# Reading an antibody interface on an Rrf2 family regulator

The target is an Rrf2 family transcriptional regulator from a Poribacteria bacterium, and the binder is an antibody Fv.

Target: MGGTQMHLSAKLKYALCAMLELGLQHRNQFISVTTLSEKRSIPGPFLEKLLLELKRAGLTVSRRGPDGGYSLALPPDEIRIGDIFTAVDGPVNFSEGFELQESSEICGFFAELEQEVRDVLNTKTLHELCCHARKIKRLPQPTHSHPFSI

Starting design: VH: QVQLQESGPGLVKPSETLSLTCTVSGYFSGPGFSLGWIRQPPGKGLEWIGSIRRNGSTSYNPSLKTRVTISVDTSKNQFSLKLSSVTAADTAVYYCARLRFYYSGGGYYFDDEENIWGQGTMVTVSS VL: QSALTQPPSASGSPGQSVTISCTGTSSDVEDLDSVSWYQQHPGKAPKLMIYEVDRRASGVPDRFSGSKSGNTASLTVSGLQAEDEADYYCSSSLGDGRLVFGGGTKLTVL

Structure prediction before any mutation:
């Protein structure tokens, strides 16, 4: 049995992927749940629920009709990465697993550390994630002769 | 669900400051929300007073701008209105609202279907 | 000066249709890209009826419809019923974070 490592939840991973795809779209463009599901390989029913949670948190807007779907509520540089975390999983919690009779010294120390991590996440924006994603798509691949173009 | 409730004095003397608080139960605010105030004098129409975003950015009705301050206390899930130098013309029902807004086409707009209004509180300005 | 102008009153008989206009009077509202309509009965808070020019809010009957042409938005109430007697307000977002309301129209059902 291998060791356990810190991971992003599957829900949070999908939320970041969905928000990234919305941030990469042409401005003011709505994308259907079906198209987003296909582009990011997210199960459709799960994505519908997830997009509703993101909408309720103020991160996305939706429109009905044939040209409808979801779009970002704000420009990517006005959406903090911490906002996405809070919308779907709640605050970062390093002290998860300290239950009943836990030492206040340990809980207090990790509560401070959790706040520092939340502060860092709130200094990062969806725009920065989009820029990073675009940069990675431009990197040469060992088996590809086709360079990325802008 | 999310509910908003106005509170504050129902009677304010002329030249004093009208001060109201809105308490939000449920999800308070996020990046796509604005917290605002609307009023309605008796027998008259609705008048938007102003709003504030989480980032501190304010937008005020130009006719009231010199007398209005809107502020947020996130620790109490509250936001407030202060209207200075009141006169009888400021007698109205005051509504607080959580306004959903979004960026589109270079501007910021309200998505009125997602807005949530308080019940309203009557404030009378009288000596 | 009010940026949105409505007629102060309108009336119709039960079963008829009535249209209430909302006209932009400044450059800020000339295109009316984002118009909403609110219904308000006496002593009650305003209720959203129409948003984004022509979309009905949840639970609003089909007999309420919205449209625009140029700088004028319209609310049409067809099949008038007694409970439609109320004040009606249009509103518009100005794109800079401001919200404006029209002066209101008192609808009377005869």
């Amino acid at each position: 049995m291998g060791g356990t490592q810190m991971h992003l939840s599957a829900k949070l991973k999908y939320a970041l992927c969905a928000m990234l795809e919305l941030g990469l779209q042409h401005r003011n463009q709505f994308i259907s749940v079906t198209t987003l599901s296909e582009k990011r390989s997210i199960p459709g029913p799960f994505l519908e629920k997830l997009l509703l949670e993101l909408k309720r948190a103020g991160l996305t807007v939706s429109r009905r009709g044939p040209d409808g779907g979801y779009s970002l509520a704000l420009p990517p540089d006005e959406i903090r990465i911490g906002d996405i975390f809070t919308a779907v999983d709640g605050p970062v919690n390093f002290s998860e697993g300290f239950e009943l009779q836990e030492s206040s010294e340990i809980c207090g120390f990790f509560a401070e550390l959790e706040q520092e991590v939340r502060d860092v996440l709130n200094t990062k924006t969806l725009h920065e994630l989009c820029c990073h994603a675009r940069k990675i798509k431009r990197l040469p691949q060992p088996t590809h002769s086709h360079p990325f173009s802008i | 669900q999310v509910q908003l409730q106005e509170s504050g004095p129902g009677l304010v003397k002329p030249s004093e400051t009208l001060s109201l608080t809105c308490t939000v139960s449920g999800y308070f605010s996020g990046p796509g929300f604005s917290l605002g105030w609307i009023r309605q004098p008796p027998g008259k129409g609705l008048e938007w007073i102003g709003s504030i975003r989480r980032n501190g950015s304010t937008s005020y009705n130009p006719s009231l701008k010199t007398r209005v301050t809107i502020s947020v206390d996130t620790s109490k899930n509250q936001f407030s209105l202060k209207l200075s130098s009141v006169t009888a013309a400021d007698t109205a029902v005051y509504y607080c609202a959580r306004l959903r807004f979004y960026y589109s086409g270079g501007g910021y707009y309200f998505d009125d279907e997602e807005n949530i209004w308080g019940q309203g509180t009557m404030v009378t300005v009288s000596s | 000066q009010s940026a949105l102008t409505q007629p102060p009153s309108a009336s119709g008989s039960p079963g008829q249709s009535v249209t209430i206009s909302c006209t932009g009077t400044s450059s800020d509202v000339e295109d009316l890209d984002s118009v909403s309509w609110y219904q308000q009965h006496p002593g009650k808070a305003p209720k959203l009826m129409i948003y984004e020019v022509d979309r009905r809010a949840s639970g609003v009957p089909d007999r309420f419809s919205g449209s625009k042409s140029g700088n004028t938005a319209s609310l049409t109430v067809s099949g008038l019923q007694a409970e439609d007697e109320a004040d009606y307000y249009c509103s518009s977002s100005l794109g800079d974070g401001r919200l404006v309301f029209g002066g209101g129209t008192k609808l009377t059902v005869l």

Numbering runs sequentially along each chain. All structures and binding changes here are computed, with nothing measured in the lab.

The starting design sits mainly on its heavy-chain loops. CDR-H1 lies against the target from R56 to L59, while CDR-H2 arginines R53 and R54 pair with target E78 and D83. CDR-H3 reaches target K55, the strand carrying T60 and V61, and the loop from A73 to P75. The light chain meets target R63 and R64.

Each trial is compared with the reference, the best design so far, initially the starting design.

## CDR-H1 beside the target helix

True or false: with heavy-chain Y27W, the binder is predicted to bind less well than the reference?

False; predicted binding is about the same, and the reference stays. Y27 rests against A57 in a target helix. Tryptophan may preserve that aromatic contact, although the variant's placement is too uncertain to tell.

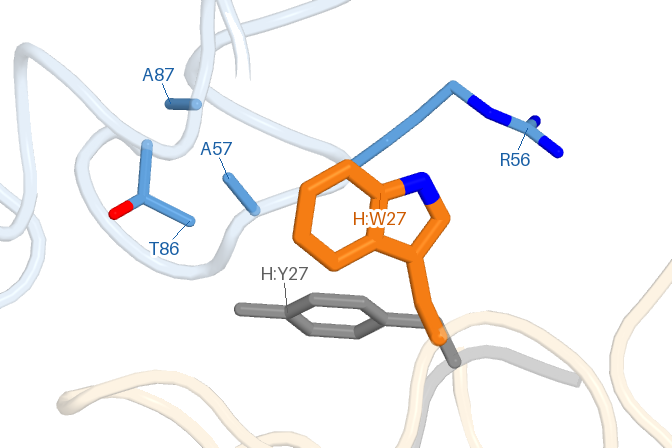
Heavy-chain Y27W near target R56, A57, T86 and A87, with the old side chain gray, the new one orange and target residues blue. Here and below, any dashes link polar atoms that lie close in one sampled model; some don't hold up in repeat predictions, and the text doesn't count them.

How is predicted binding affected by heavy-chain Y27E?

Negatively, so the mutation is dropped. This variant also lacks a dependable structure. Since tryptophan is tolerated, the likely trouble is that charged glutamate is a poorer partner than a ring for the methyl group of target A57.

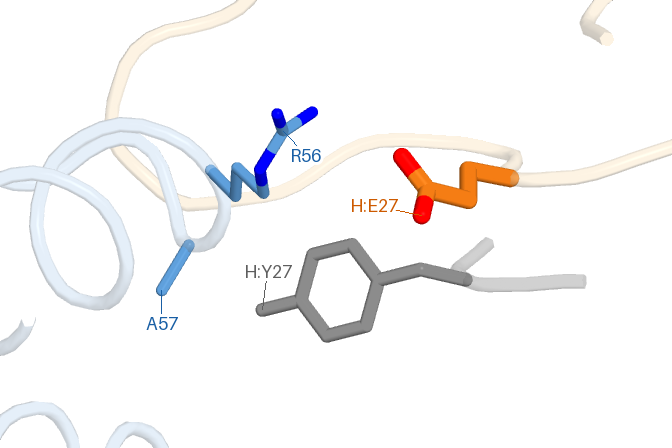
Heavy-chain Y27E beside target R56 and A57.

## CDR-H3 around target K55

Does the heavy-chain E114I variant gain or lose predicted affinity against the reference, and why?

It loses predicted affinity and is set aside. E114 in CDR-H3 forms a salt bridge with target K55. The variant cannot be placed reliably, but isoleucine has no charge to offer the lysine, which plausibly explains the loss.

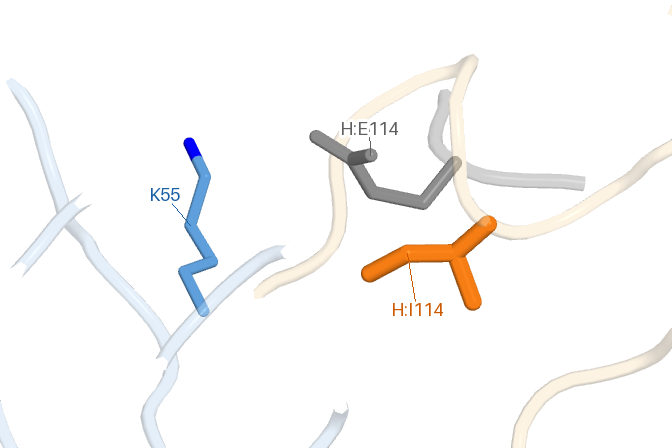
Heavy-chain E114I with target K55.

True or false: heavy-chain R100N is expected to weaken binding?

True, it is expected to bind less well, and the reference holds. R100 extends from CDR-H3 to hydrogen-bond with the backbone of target K55 and T60. The new contacts are uncertain, but short, polar asparagine may be unable to fill the space that arginine spans.

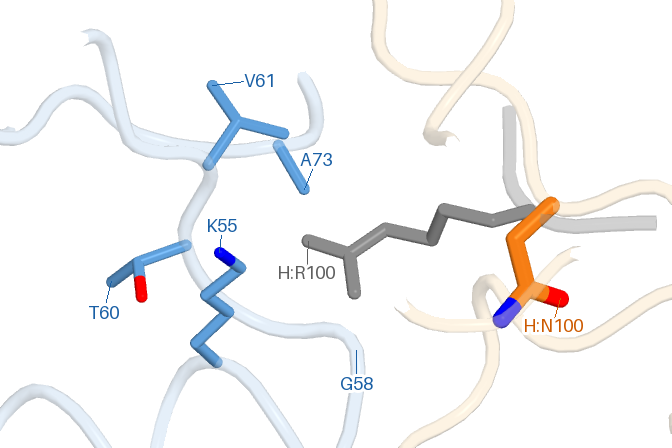
Heavy-chain R100N, laid onto the earlier design's pose, near target K55, G58, T60, V61 and A73.

## CDR-H3 and the light chain

What do heavy-chain D111L and light-chain D33N together do to predicted binding?

They improve it, and this variant becomes the reference. Neither position, in CDR-H3 and CDR-L1 respectively, touches the target consistently before or after. Elsewhere, heavy-chain F101 gains contact with target L74, and light-chain R55 with target R63. Removing the negative charges may let the loops settle differently, but neither mutation can be credited alone.

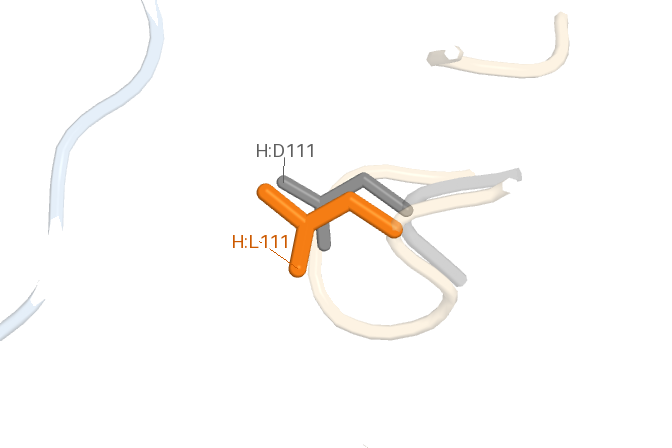
Heavy-chain D111L, with no target residue close enough to be drawn.

Is affinity predicted to rise or fall with heavy-chain Y102L plus Y103R?

It falls steeply in the prediction, and the pair is discarded. In the reference, Y102 lies against target V61 and A73. Y103 covers target L74 and P75, and its backbone hydrogen-bonds to that of A73. No trustworthy arrangement emerges for the variant. Losing both CDR-H3 rings and bringing a charge to this nonpolar patch could each contribute.

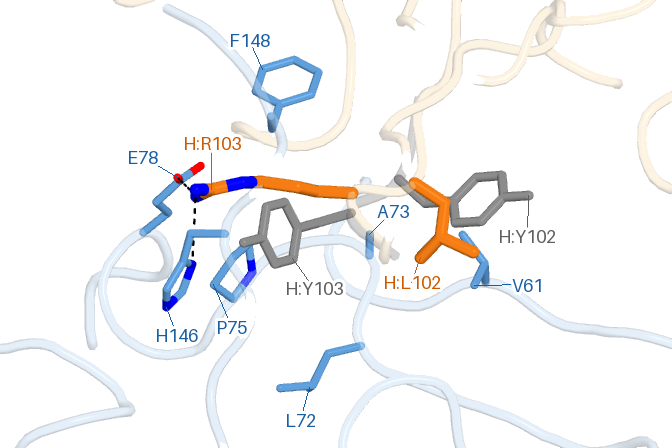
Heavy-chain Y102L and Y103R near target V61, L72, A73, P75 and E78.

True or false: with light-chain Y51F, modelled binding falls below the reference?

False; modelled binding is about as good, and the reference is unchanged. This framework tyrosine hydrogen-bonds to target R64 in the starting design but only grazes it in the reference, as does phenylalanine. The hydroxyl therefore seems dispensable. Heavy-chain R100 also loses its packing against target K55, at no evident cost.

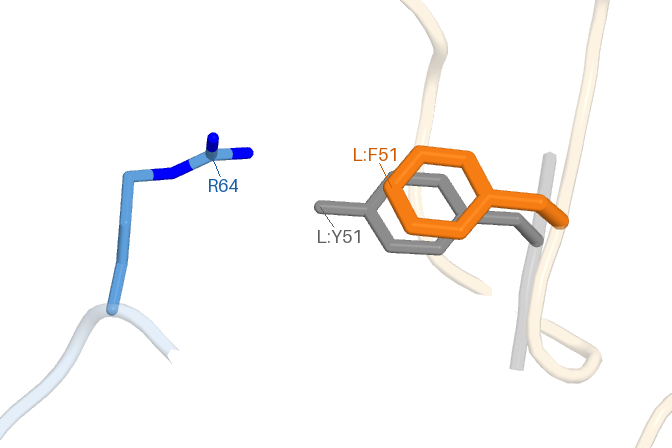
Light-chain Y51F beside target R64.

## The middle of CDR-H3

How does predicted binding respond to heavy-chain Y103G?

Very negatively, so Y103 stays. The variant's position on the target is unresolved. Glycine could in principle keep the backbone hydrogen bond to target A73, but it has no ring to cover L74 and P75, and it makes the loop more flexible. The side chain itself appears to matter.

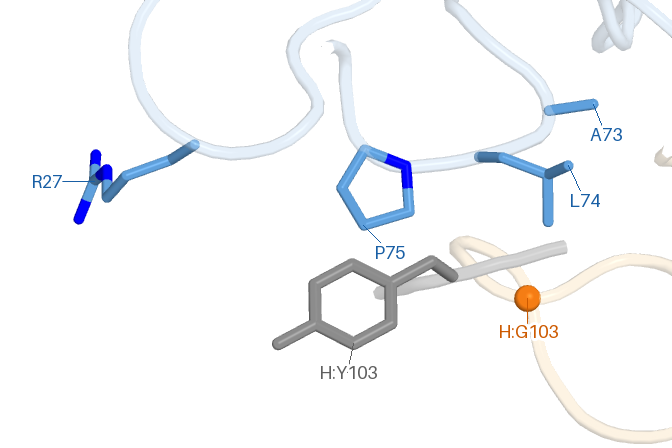
Heavy-chain Y103G near target R27, A73, L74 and P75.

Does heavy-chain S104D gain or lose computed affinity, and what accounts for that?

It gains computed affinity and becomes the reference. Serine and aspartate both just brush N28 in a target loop. However, neighboring heavy-chain Y103 gains a backbone hydrogen bond to N28, while heavy-chain R100 stops packing against target K55. Aspartate may help indirectly by adjusting the loop's shape.

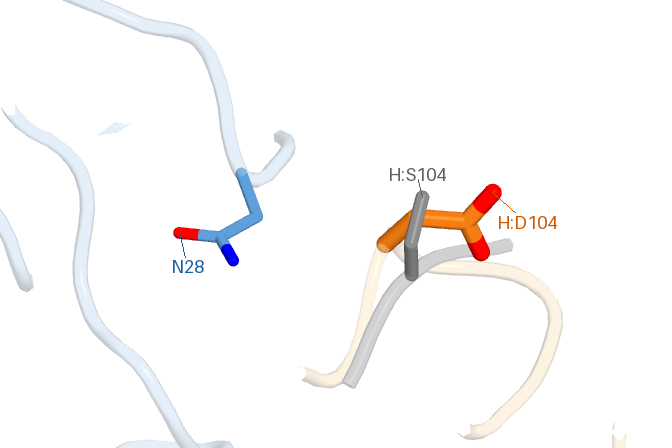
Heavy-chain S104D beside target N28.

True or false: heavy-chain Y102A with Y108M is predicted to bind less well than the reference?

True, predicted binding is far weaker, and neither mutation is kept. A102 retains the tyrosine's contact with target A73 but loses V61. M108 cannot replace Y108's hydrogen bond to target E78 and finds no stable partner.

The Y103 bond to target N28 also disappears, along with the salt bridges from heavy-chain E114 to target K55 and light-chain E52 to target R63. This suggests a broad loosening, though each mutation's share is unknown.

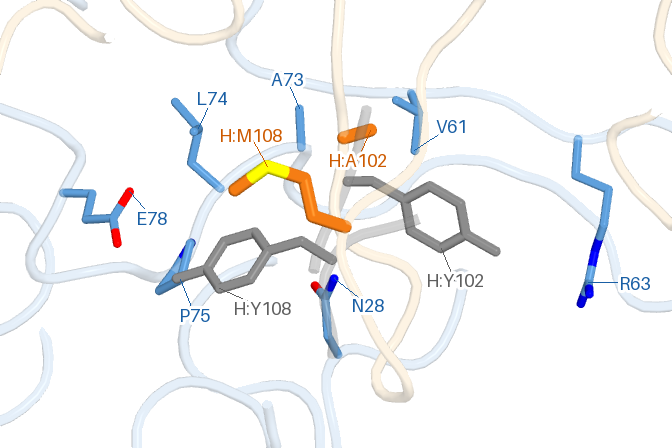
Heavy-chain Y102A and Y108M near target V61, R63, A73, L74, P75 and E78.

## CDR-H1 over target G58

How is modelled binding affected by heavy-chain G32A?

It isn't, really, and the reference remains. G32 only skims target G58, A73 and L74, whereas alanine settles against G58 and L74. Meanwhile, contacts that the reference makes from heavy-chain L111 to target V61 and from light-chain R55 to target R63 vanish. The gains and losses may cancel.

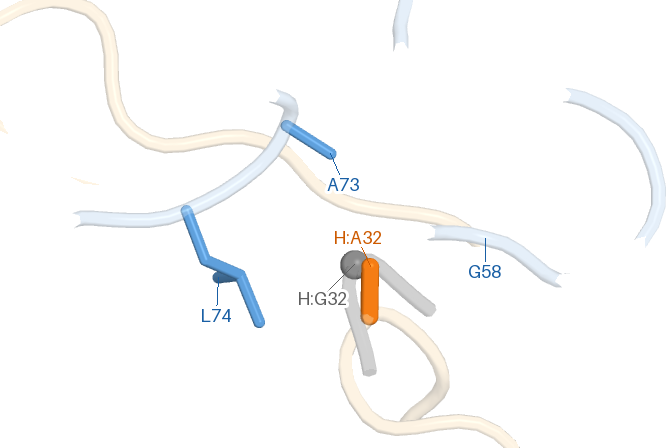
Heavy-chain G32A with target G58, A73 and L74.

Is the heavy-chain F33N variant expected to gain or lose affinity, and why?

It is expected to lose a great deal, and F33 is retained. The ring lies on target G58, whose lack of a side chain leaves the backbone accessible to a flat partner. Smaller, polar asparagine makes only glancing contact with target R56, A57 and G58. Heavy-chain R100 also loses its hydrogen bond to the target T60 backbone, so the ring may steady its surroundings.

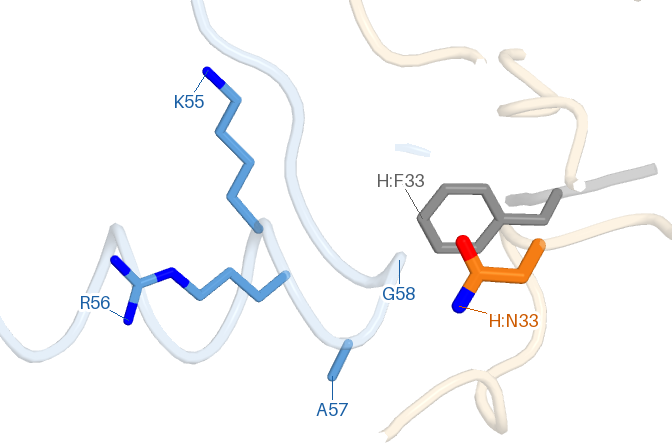
Heavy-chain F33N near target K55, R56, A57 and G58.

## CDR-H3 between target V61 and L74

True or false: heavy-chain F101L lowers predicted affinity?

False; predicted affinity rises, making this the reference. F101 presses on target L74, while leucine only lightly meets A73 and L74. Around it, heavy-chain F33 gains contact with target A57, R100 with target V61, and Y102 trades target A73 for F30. The smaller side chain may give its neighbors room to fit better.

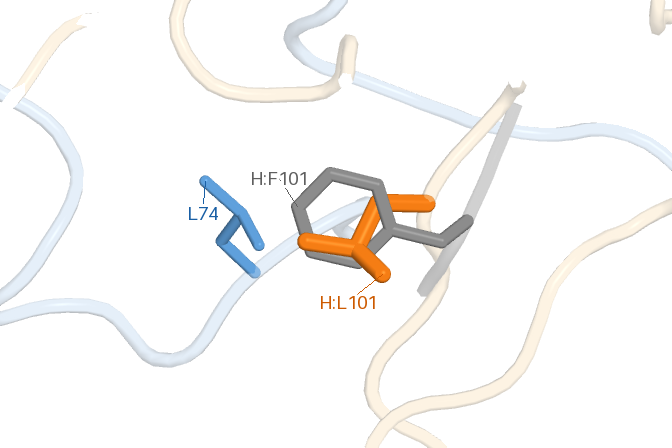
Heavy-chain F101L beside target L74.

What effect does heavy-chain R100M have on predicted binding?

A positive one, and it is carried forward. Arginine hydrogen-bonds to the target K55 backbone and leans on V61. Methionine gives up that bond and nestles against target G58 and V61. Taken with the earlier asparagine result, this suggests that length and nonpolar surface count for more here than hydrogen bonding.

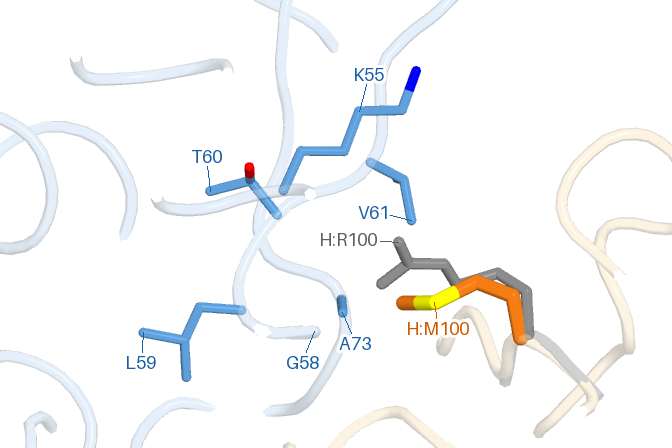
Heavy-chain R100M near target K55, G58, L59, T60, V61 and A73.

## What this target wants from a binder

The best design carries heavy-chain R100M, F101L, S104D and D111L, plus light-chain D33N. It is predicted to bind far better than the starting design, with a confidently modelled interface.

Best design: VH: QVQLQESGPGLVKPSETLSLTCTVSGYFSGPGFSLGWIRQPPGKGLEWIGSIRRNGSTSYNPSLKTRVTISVDTSKNQFSLKLSSVTAADTAVYYCARLMLYYDGGGYYFLDEENIWGQGTMVTVSS VL: QSALTQPPSASGSPGQSVTISCTGTSSDVEDLNSVSWYQQHPGKAPKLMIYEVDRRASGVPDRFSGSKSGNTASLTVSGLQAEDEADYYCSSSLGDGRLVFGGGTKLTVL

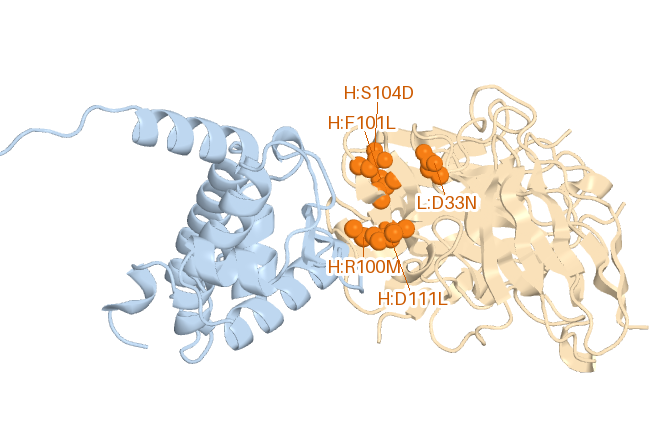
The whole final complex, with the target pale blue, the binder pale orange and side chains that differ from the start as orange spheres.

The predictions favor a largely nonpolar center supplied by the heavy chain: aromatic F33 over target A57 and G58, long, uncharged M100 against G58 and V61, and Y103 on the loop from A73 to P75. Leucine is preferred to phenylalanine at heavy-chain 101, and aspartate to serine at 104. Heavy-chain Y102 and Y108 look worth keeping, although they are only tested in paired mutations.

Around that center, the predictions favor complementary charges. Heavy-chain E114 pairs with target K55 and is the only such partner tested directly. Heavy-chain R53, R54 and E113 meet target E78, D83 and R64 respectively, and light-chain E52 meets target R63.

Heavy-chain Y27W and G32A and light-chain Y51F make little predicted difference. The changes to avoid, all on the heavy chain, are glutamate at 27, short polar side chains at 33 or 100, removing the ring at 103, and losing the negative charge at 114.